Scientist: The target is the co-chaperone DjlA N-terminal domain-containing protein from a Deltaproteobacteria bacterium: MQIDAAQFTKIMYAVYERFEPASTEVCYRENGKERGKLTAPEAELVVAIAQLAVAADRVEDADERALFEQLAAHIYVHANVATTPPTLGPVEDGERRIDHLKSHAMQLQGKPSAALAYAVAYILAISDMDLDPDEGLMLEILREALGLDEEKADDLLPIVSELITPPE

The starting binder is a nanobody: QVQLVESGGGLVQAGGTLKLSCAASGSTISYIRLAWYRQAPGKQRELVASIAITGTINYADSVKGRFTISKDNAENTLYLRMNSLKPEDTAVYYCKAILLAGRLHGPYWGQGTQVTVSS

The predicted pose of the binder on its target:
């Protein structure tokens, strides 16, 4: 699965439209002068959450690593972060991974970037076309830690899935 | 495809009890987000209760302490036990599922079951 800049921009619009309705007119523009702007600290948290959300058995998958690198690069571009984003690599095991993910997620609560972190984690989870039960559970843990409303999250994921799905 | 079928609605006097059921097919409910909604005549559909995949339960303020949501994974069925029913609980009750499997996500809705509470 590959996600280009245009597709990622549509995902950003879908997120900010639903979680910042008053700011849906223009979420971002060229040169980064927009309402609902993703900040550098927020971008780093979104990427860190995505890194921790990937299942341990998928970090060695070349396609999963490539997709993560594309998403991280797009996130950093939208936040005007000039440094190279991290690559998908070894993360903490078990309870420490979950605790670390929750700690990062809590820092995004109340911000539209919380919903972006959720959408990015979802894209990575469905990259092989099938969401297994452990991935579903991880996404639900993340949604709760981000403080995302169930109804808004339920409305967001189908839209994200459609935006990344090729036409049949 | 997930299919949802509600049952257990009916006419009941105020202060009474009903138990609604939502039988699911096409996927196991242990890995889906489940909820009860209701819609009274002339009103928007509103959340009544939900169960997250984590097991976290939420209730609308209007039903908290009176209604109990539960599920039985072996029976693949979602329940809503409604105690101390009031006339304002009169509505069509719907179950809702969000399936996080591949790119099939829902929402899936049941057909609804009528609950009428008389004074």
């Amino acid at each position: 699965m590959q996600i280009d800049a245009a597709q990622f921009t549509k995902i950003m619009y879908a997120v900010y439209e639903r979680f910042e309705p008053a700011s849906t007119e223009v979420c971002y523009r060229e040169n980064g002068k927009e309402r609902g702007k993703l900040t550098a600290p927020e971008a780093e948290l979104v990427v860190a959450i995505a890194q921790l959300a990937v299942a341990a058995d998928r970090v060695e998958d070349a396609d999963e690593r490539a997709l993560f690198e594309q998403l991280a690069a797009h996130i950093y571009v939208h936040a005007n972060v000039a440094t190279t984003p991290p690559t998908l690599g070894p993360v903490e095991d078990g309870e420490r991974r979950i605790d670390h993910l929750k700690s990062h997620a809590m820092q995004l609560q109340g911000k539209p970037s919380a919903a972006l972190a959720y959408a990015v984690a979802y894209i990575l989870a469905i990259s092989d076309m099938d969401l297994d039960p452990d991935e579903g559970l991880m996404l639900e843990i993340l949604r709760e830690a981000l403080g995302l409303d169930e109804e808004k999250a339920d409305d967001l994921l189908p839209i994200v899935s459609e935006l990344i799905t090729p036409p049949e | 495809q997930v299919q949802l079928v509600e049952s257990g609605g009916g006419l009941v006097q105020a202060g009474g009890t009903l138990k609604l059921s939502c039988a699911a097919s096409g996927s196991t409910i242990s890995y889906i987000r489940l909820a009860w909604y209701r819609q009274a005549p002339g009103k928007q559909r509103e959340l009544v209760a939900s169960i997250a995949i984590t097991g976290t339960i939420n209730y609308a303020d209007s039903v908290k302490g009176r209604f109990t949501i539960s599920k039985d994974n072996a029976e693949n069925t979602l329940y809503l036990r409604m105690n101390s029913l009031k006339p304002e609980d009169t509505a069509v009750y719907y179950c809702k599922a969000i399936l996080l499997a591949g790119r099939l996500h829902g929402p899936y809705w049941g057909q609804g079951t009528q609950v009428t509470v008389s004074s």

How does it sit?

Colleague: Against a largely helical, acidic surface. Numbering each chain sequentially, without an antibody scheme, binder Arg33 forms salt bridges with target Glu140 and Asp154, and binder Lys96 also pairs with Asp154. CDR2 lies along target Leu137, Glu140, Ile141 and Glu144, while framework Tyr37 meets target Glu151. Every structure and binding effect we discuss is computed, not measured.

Scientist: In CDR3, Ile98 rests against target Asp154. Is I98L predicted to be beneficial, detrimental or neutral?

Colleague: Neutral. Leucine, similarly sized and nonpolar, makes the same contact. The starting design remains the running best.

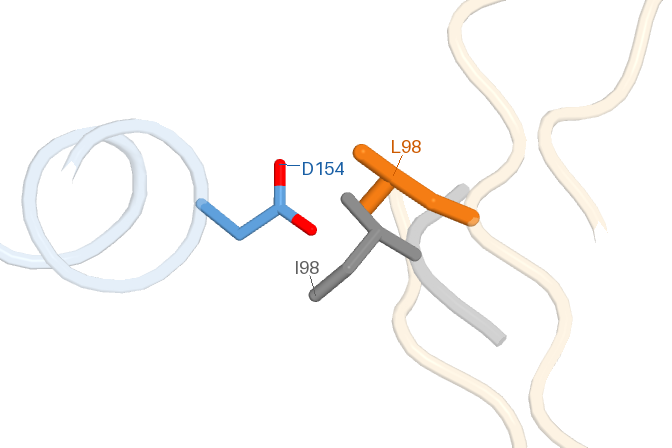
I98L beside target Asp154, with the old side chain gray, the new one orange and the target blue. These views use one predicted model apiece and draw its polar contacts as dashes; some don't hold up in repeat predictions, and the text doesn't count them.

Scientist: CDR1's Tyr31 touches target Pro133. In CDR2, Ile53 touches target Leu137 and Glu140, and Thr54 hydrogen-bonds to target Glu144. Should I expect a better binder from ordering Y31W+I53V+T54Y?

Colleague: No, expect a far worse one. The mutant has no reliable pose. Tyrosine may crowd the helix where threonine fits, but no single mutation can be blamed.

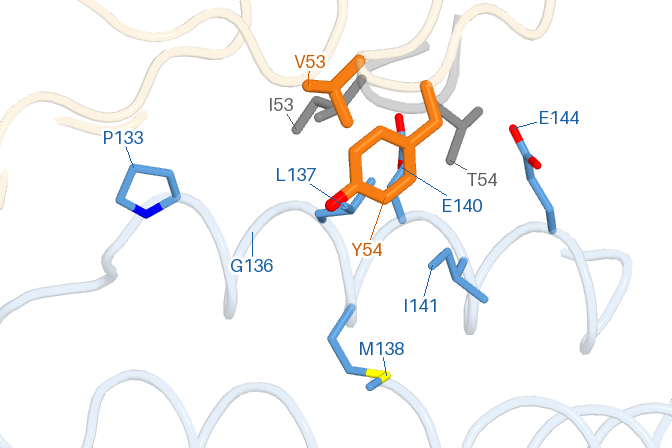
T54Y and I53V laid onto the earlier pose, near target Leu137, Glu140, Ile141 and Glu144.

Scientist: Binder Arg33 has its salt bridges, Ile98 meets target Asp154, and CDR3's Gly102 grazes target Met129 through Leu131. Would R33Y+I98L+G102L strengthen binding?

Colleague: No, predicted binding weakens greatly, and the placement becomes uncertain. Since I98L alone is neutral, I suspect the lost arginine charge, the bulk replacing glycine, or both.

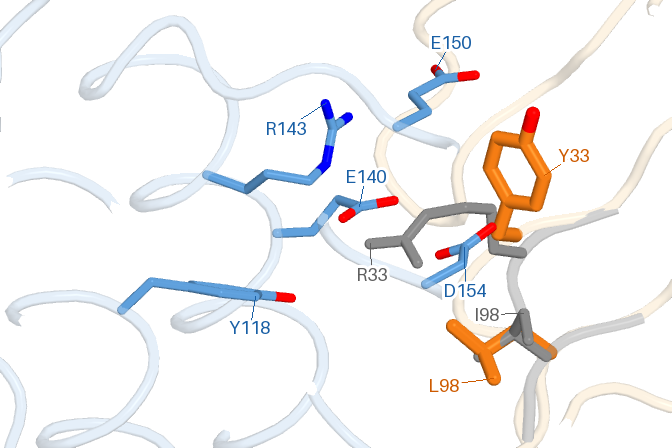
R33Y and I98L laid onto the earlier pose, near target Glu140, Arg143, Glu150 and Asp154.

Scientist: CDR1's Ser30 and Leu34 lack steady target contacts, and CDR3's Ala101 brushes target Leu131. Is S30N+L34M+A101G predicted to be the better binder?

Colleague: Yes, predicted better, and it becomes the running best. Gly101 makes a backbone-to-backbone hydrogen bond with target Asp132, and binder Leu100 reaches target Leu139. Glycine's flexibility may let the loops approach, though its contribution isn't isolated.

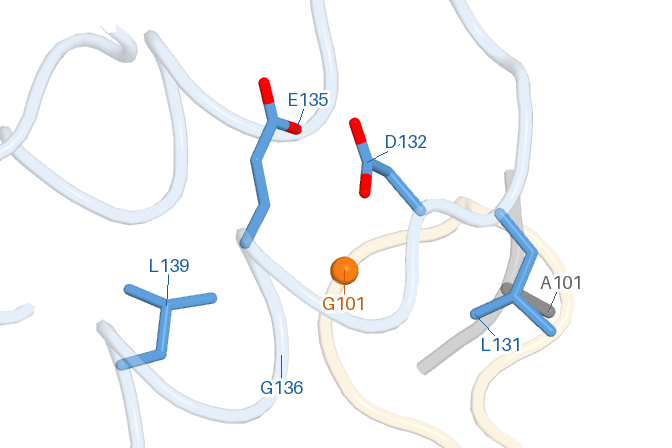
A101G near target Leu131, Asp132 and Leu139, with the old binder laid onto the new pose.

Scientist: CDR1's Ile29 has no lasting target contact either. Which label fits I29S: beneficial, detrimental or neutral?

Colleague: Beneficial, by prediction, so it carries forward. The pose shifts: binder Ile32 meets target Glu140, and binder Leu100 meets target Leu131. Binder Tyr31 leaves target Pro133, and Ile53 loses its backbone hydrogen bond to target Glu140. Serine makes no steady contact, suggesting an indirect effect through CDR1's shape.

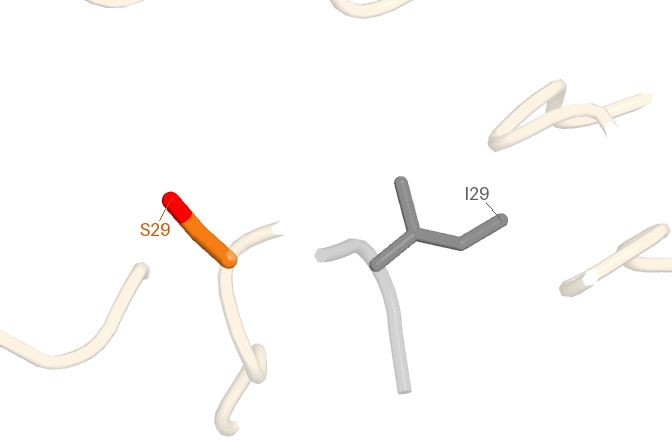
I29S, with the old binder laid onto the new pose.

Scientist: So binder Tyr31 now lacks a steady partner. Would ordering Y31F give me a better binder?

Colleague: Yes, a far better one in the predictions, and the new running best. Phenylalanine also lacks a partner, although binder His105 gains packing against target Leu131. The contacts don't explain why removing a hydroxyl helps so much.

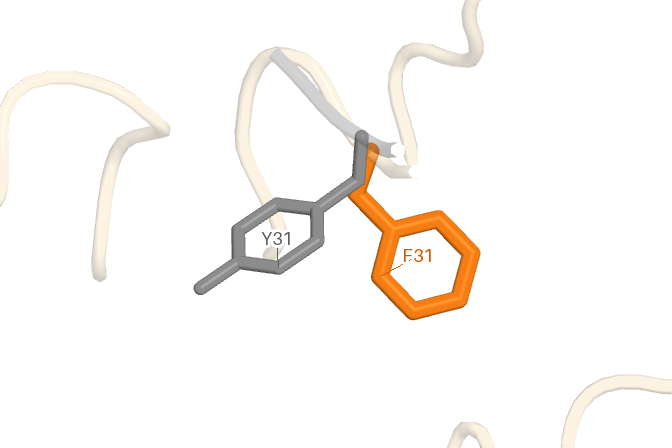
Y31F, with no target residue close enough to draw.

Scientist: CDR3's Gly106 skims target Leu157 and Pro158. If the binder carried G106P, would binding get stronger?

Colleague: No, it is predicted to weaken sharply. Proline still grazes Pro158, and binder Arg103 gains a backbone hydrogen bond to target Ser161. But binder His105 loses its hydrogen bond to target Tyr122, and Gly101 loses its backbone bond, which in the running best goes to target Leu131. Proline's ring probably restricts the loop.

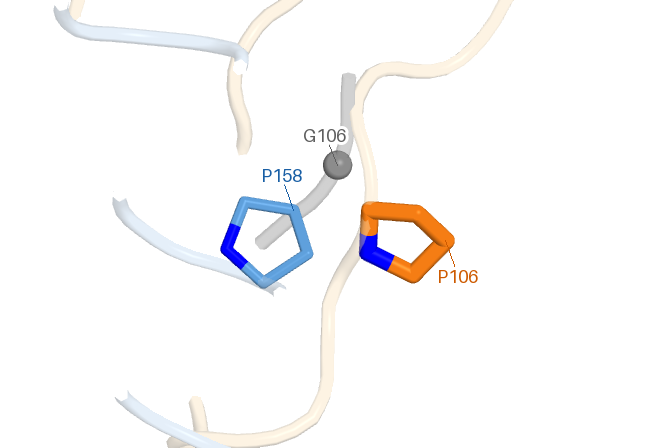
G106P beside target Pro158.

Scientist: CDR3's Leu99 only brushes target Leu131. Is the L99F mutant predicted to bind better?

Colleague: No, predicted worse. Phenylalanine finds no steady contact, and binder Gly101 loses its bond to Leu131. The larger ring may disturb the loop.

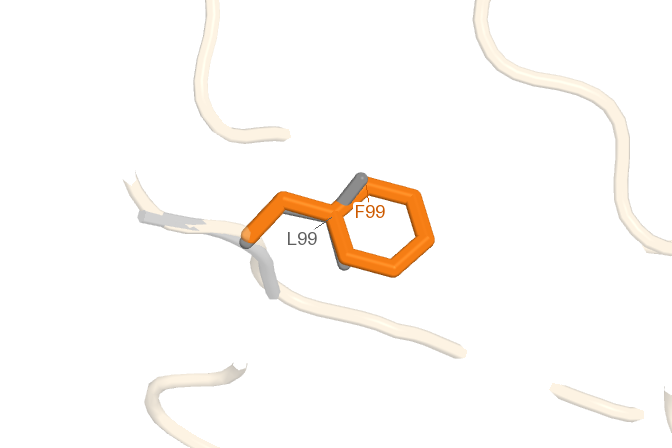
L99F, with no target residue close enough to draw.

Scientist: CDR3's Arg103 lies against target Met129. Would you call R103P beneficial, detrimental or neutral?

Colleague: Detrimental to predicted binding. Proline keeps that packing, so the contacts offer no explanation. Losing a positive charge near an acidic target could matter.

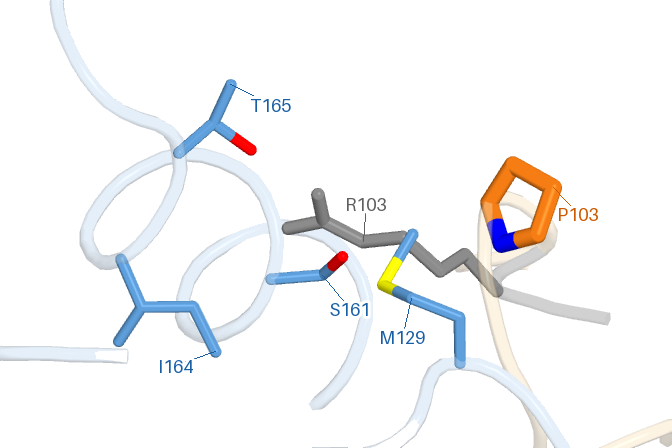
R103P near target Met129, Ser161, Ile164 and Thr165.

Scientist: Binder Thr54 contacts target Glu140, Ile141 and Glu144, CDR2's Asn58 grazes target Glu150, and binder Ile98 touches target Asp154 and Leu157. Would ordering T54Y+N58H+I98K get me something better?

Colleague: No, a far worse binder is predicted, with no dependable pose. Both mutants containing T54Y fare this way, which casts suspicion on tyrosine's bulk without isolating it.

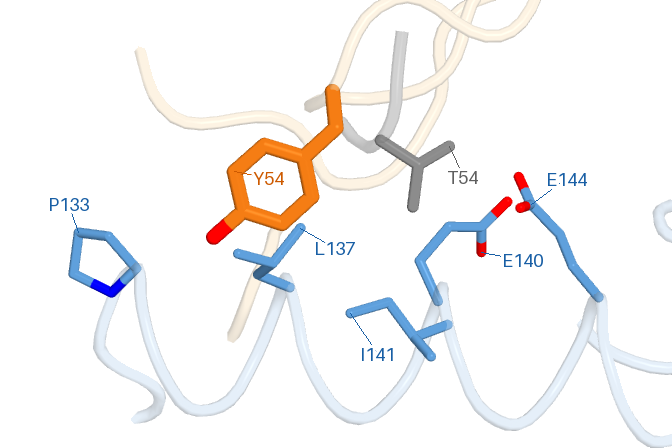
T54Y laid onto the earlier pose, near target Glu140, Ile141 and Glu144.

Scientist: Back to binder Arg103, against target Met129. Would R103L make binding stronger?

Colleague: No, modelled binding gets much weaker. Leucine keeps Met129 and adds a backbone hydrogen bond to target Ser161, but binder Leu100 leaves target Pro133, and Gly101's bond to target Leu131 disappears. Both replacements keep the packing and remove the charge, suggesting that arginine supplies more than a nonpolar surface.

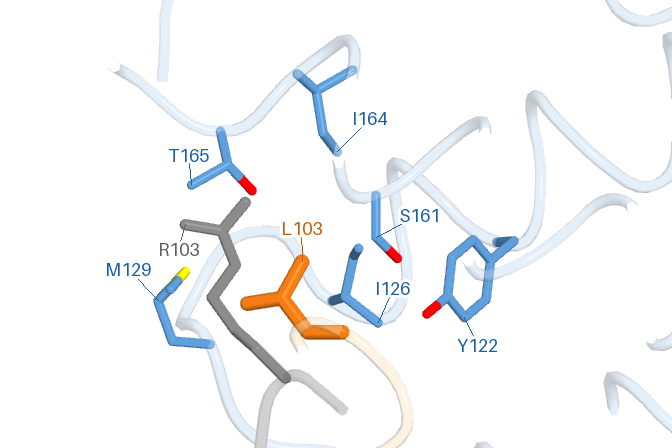
R103L near target Tyr122, Ile126, Met129 and Ser161.

Scientist: CDR3's Leu100 nestles against target Leu131, Asp132 and Pro133. Is L100F predicted to be the better binder?

Colleague: No, predicted worse. Phenylalanine keeps Leu131 and Pro133 but trades Asp132 for target Gly136. A flat ring may fit this turn less well than branched leucine.

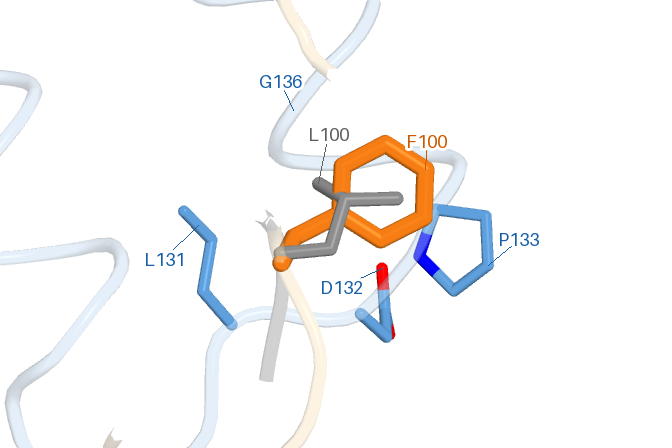
L100F beside target Leu131, Asp132, Pro133 and Gly136.

Scientist: Binder Gly106, again, lightly touches target Leu157 and Pro158. Is G106A beneficial, detrimental or neutral?

Colleague: Strongly detrimental, as computed. Alanine has no steady contact, binder Leu100 leaves target Pro133, and Gly101's bond to target Leu131 breaks. Since proline and alanine both cost so much, the loop probably needs glycine's small size or backbone freedom.

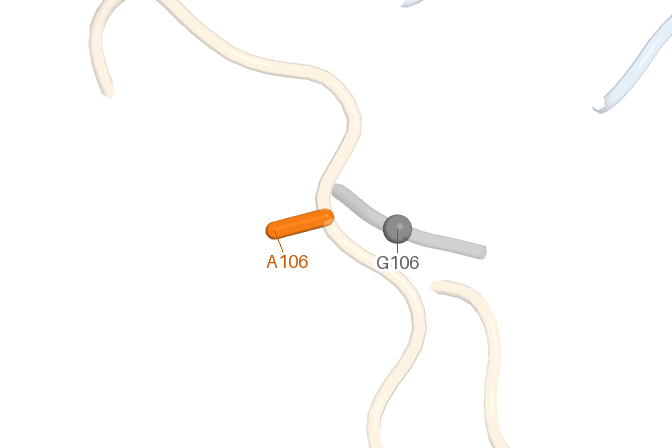
G106A, with no target residue close enough to draw.

Scientist: Binder Thr54 hydrogen-bonds to target Glu144, Leu99 grazes target Leu131, and Leu100 covers target Leu131 through Pro133. Would ordering T54I+L99Y+L100K improve on the running best?

Colleague: No, it is expected to bind far worse. Ile54 touches target Leu137 and Glu140 but lacks the hydroxyl for Glu144, and Tyr99 has no steady partner. Lys100 forms a salt bridge with target Asp130 and hydrogen-bonds to target Leu131, but gives up Asp132 and Pro133. The combined losses apparently outweigh the new bonds.

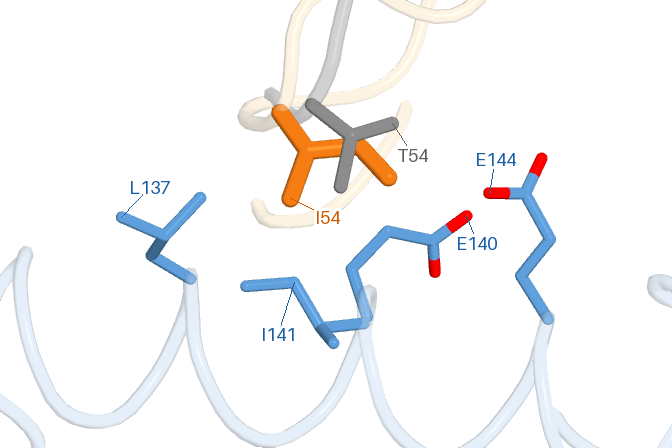
T54I beside target Leu137, Glu140, Ile141 and Glu144.

Scientist: At CDR3's base, Lys96 packs and pairs with target Asp154. Would binding strengthen with K96V?

Colleague: No, predicted binding falls steeply. Valine makes no steady contact, the pose shifts, and binder Arg33 and Leu47 lose contacts with target Glu150. The salt bridge probably helps hold the nanobody in position.

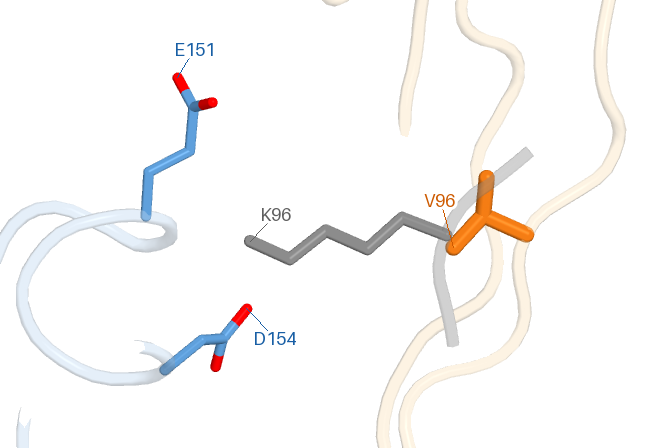
K96V near target Glu151 and Asp154.

Scientist: Which design is best overall?

Colleague: The one carrying I29S+S30N+Y31F+L34M+A101G, with a confident pose and far better predicted binding than the start: QVQLVESGGGLVQAGGTLKLSCAASGSTSNFIRMAWYRQAPGKQRELVASIAITGTINYADSVKGRFTISKDNAENTLYLRMNSLKPEDTAVYYCKAILLGGRLHGPYWGQGTQVTVSS

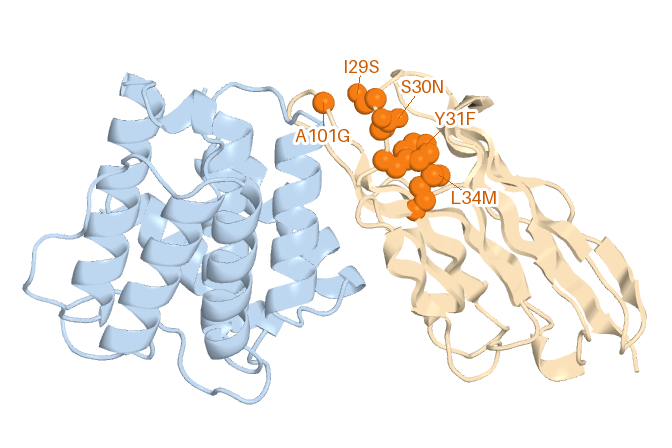
The final complex, with the target pale blue, the binder pale orange and side chains that differ from the start as orange spheres.

Scientist: What does this target want from a binder?

Colleague: Along the acidic helices, the predictions favor positive charges and small hydroxyl side chains. Binder Arg33 pairs with target Glu140, Glu150 and Asp154, and Lys96 with target Asp154. Binder Thr54 and Thr56 hydrogen-bond to target Glu144, and Ser50 to target Glu150. Among these, only Lys96 is tested alone.

Around the target's Met129 to Pro133 loop, they favor a closely fitted CDR3: leucine at 100, glycine at 101 for backbone pairing, arginine at 103, histidine at 105 reaching target Tyr122, and glycine at 106. In CDR1 they favor Ser29 and Phe31, though neither steadily touches the target, while binder position 98 accepts isoleucine or leucine in the starting design. They disfavor removing the binder's charges at 96 or 103, putting aromatic rings at 99 or 100, and giving 106 even a small side chain.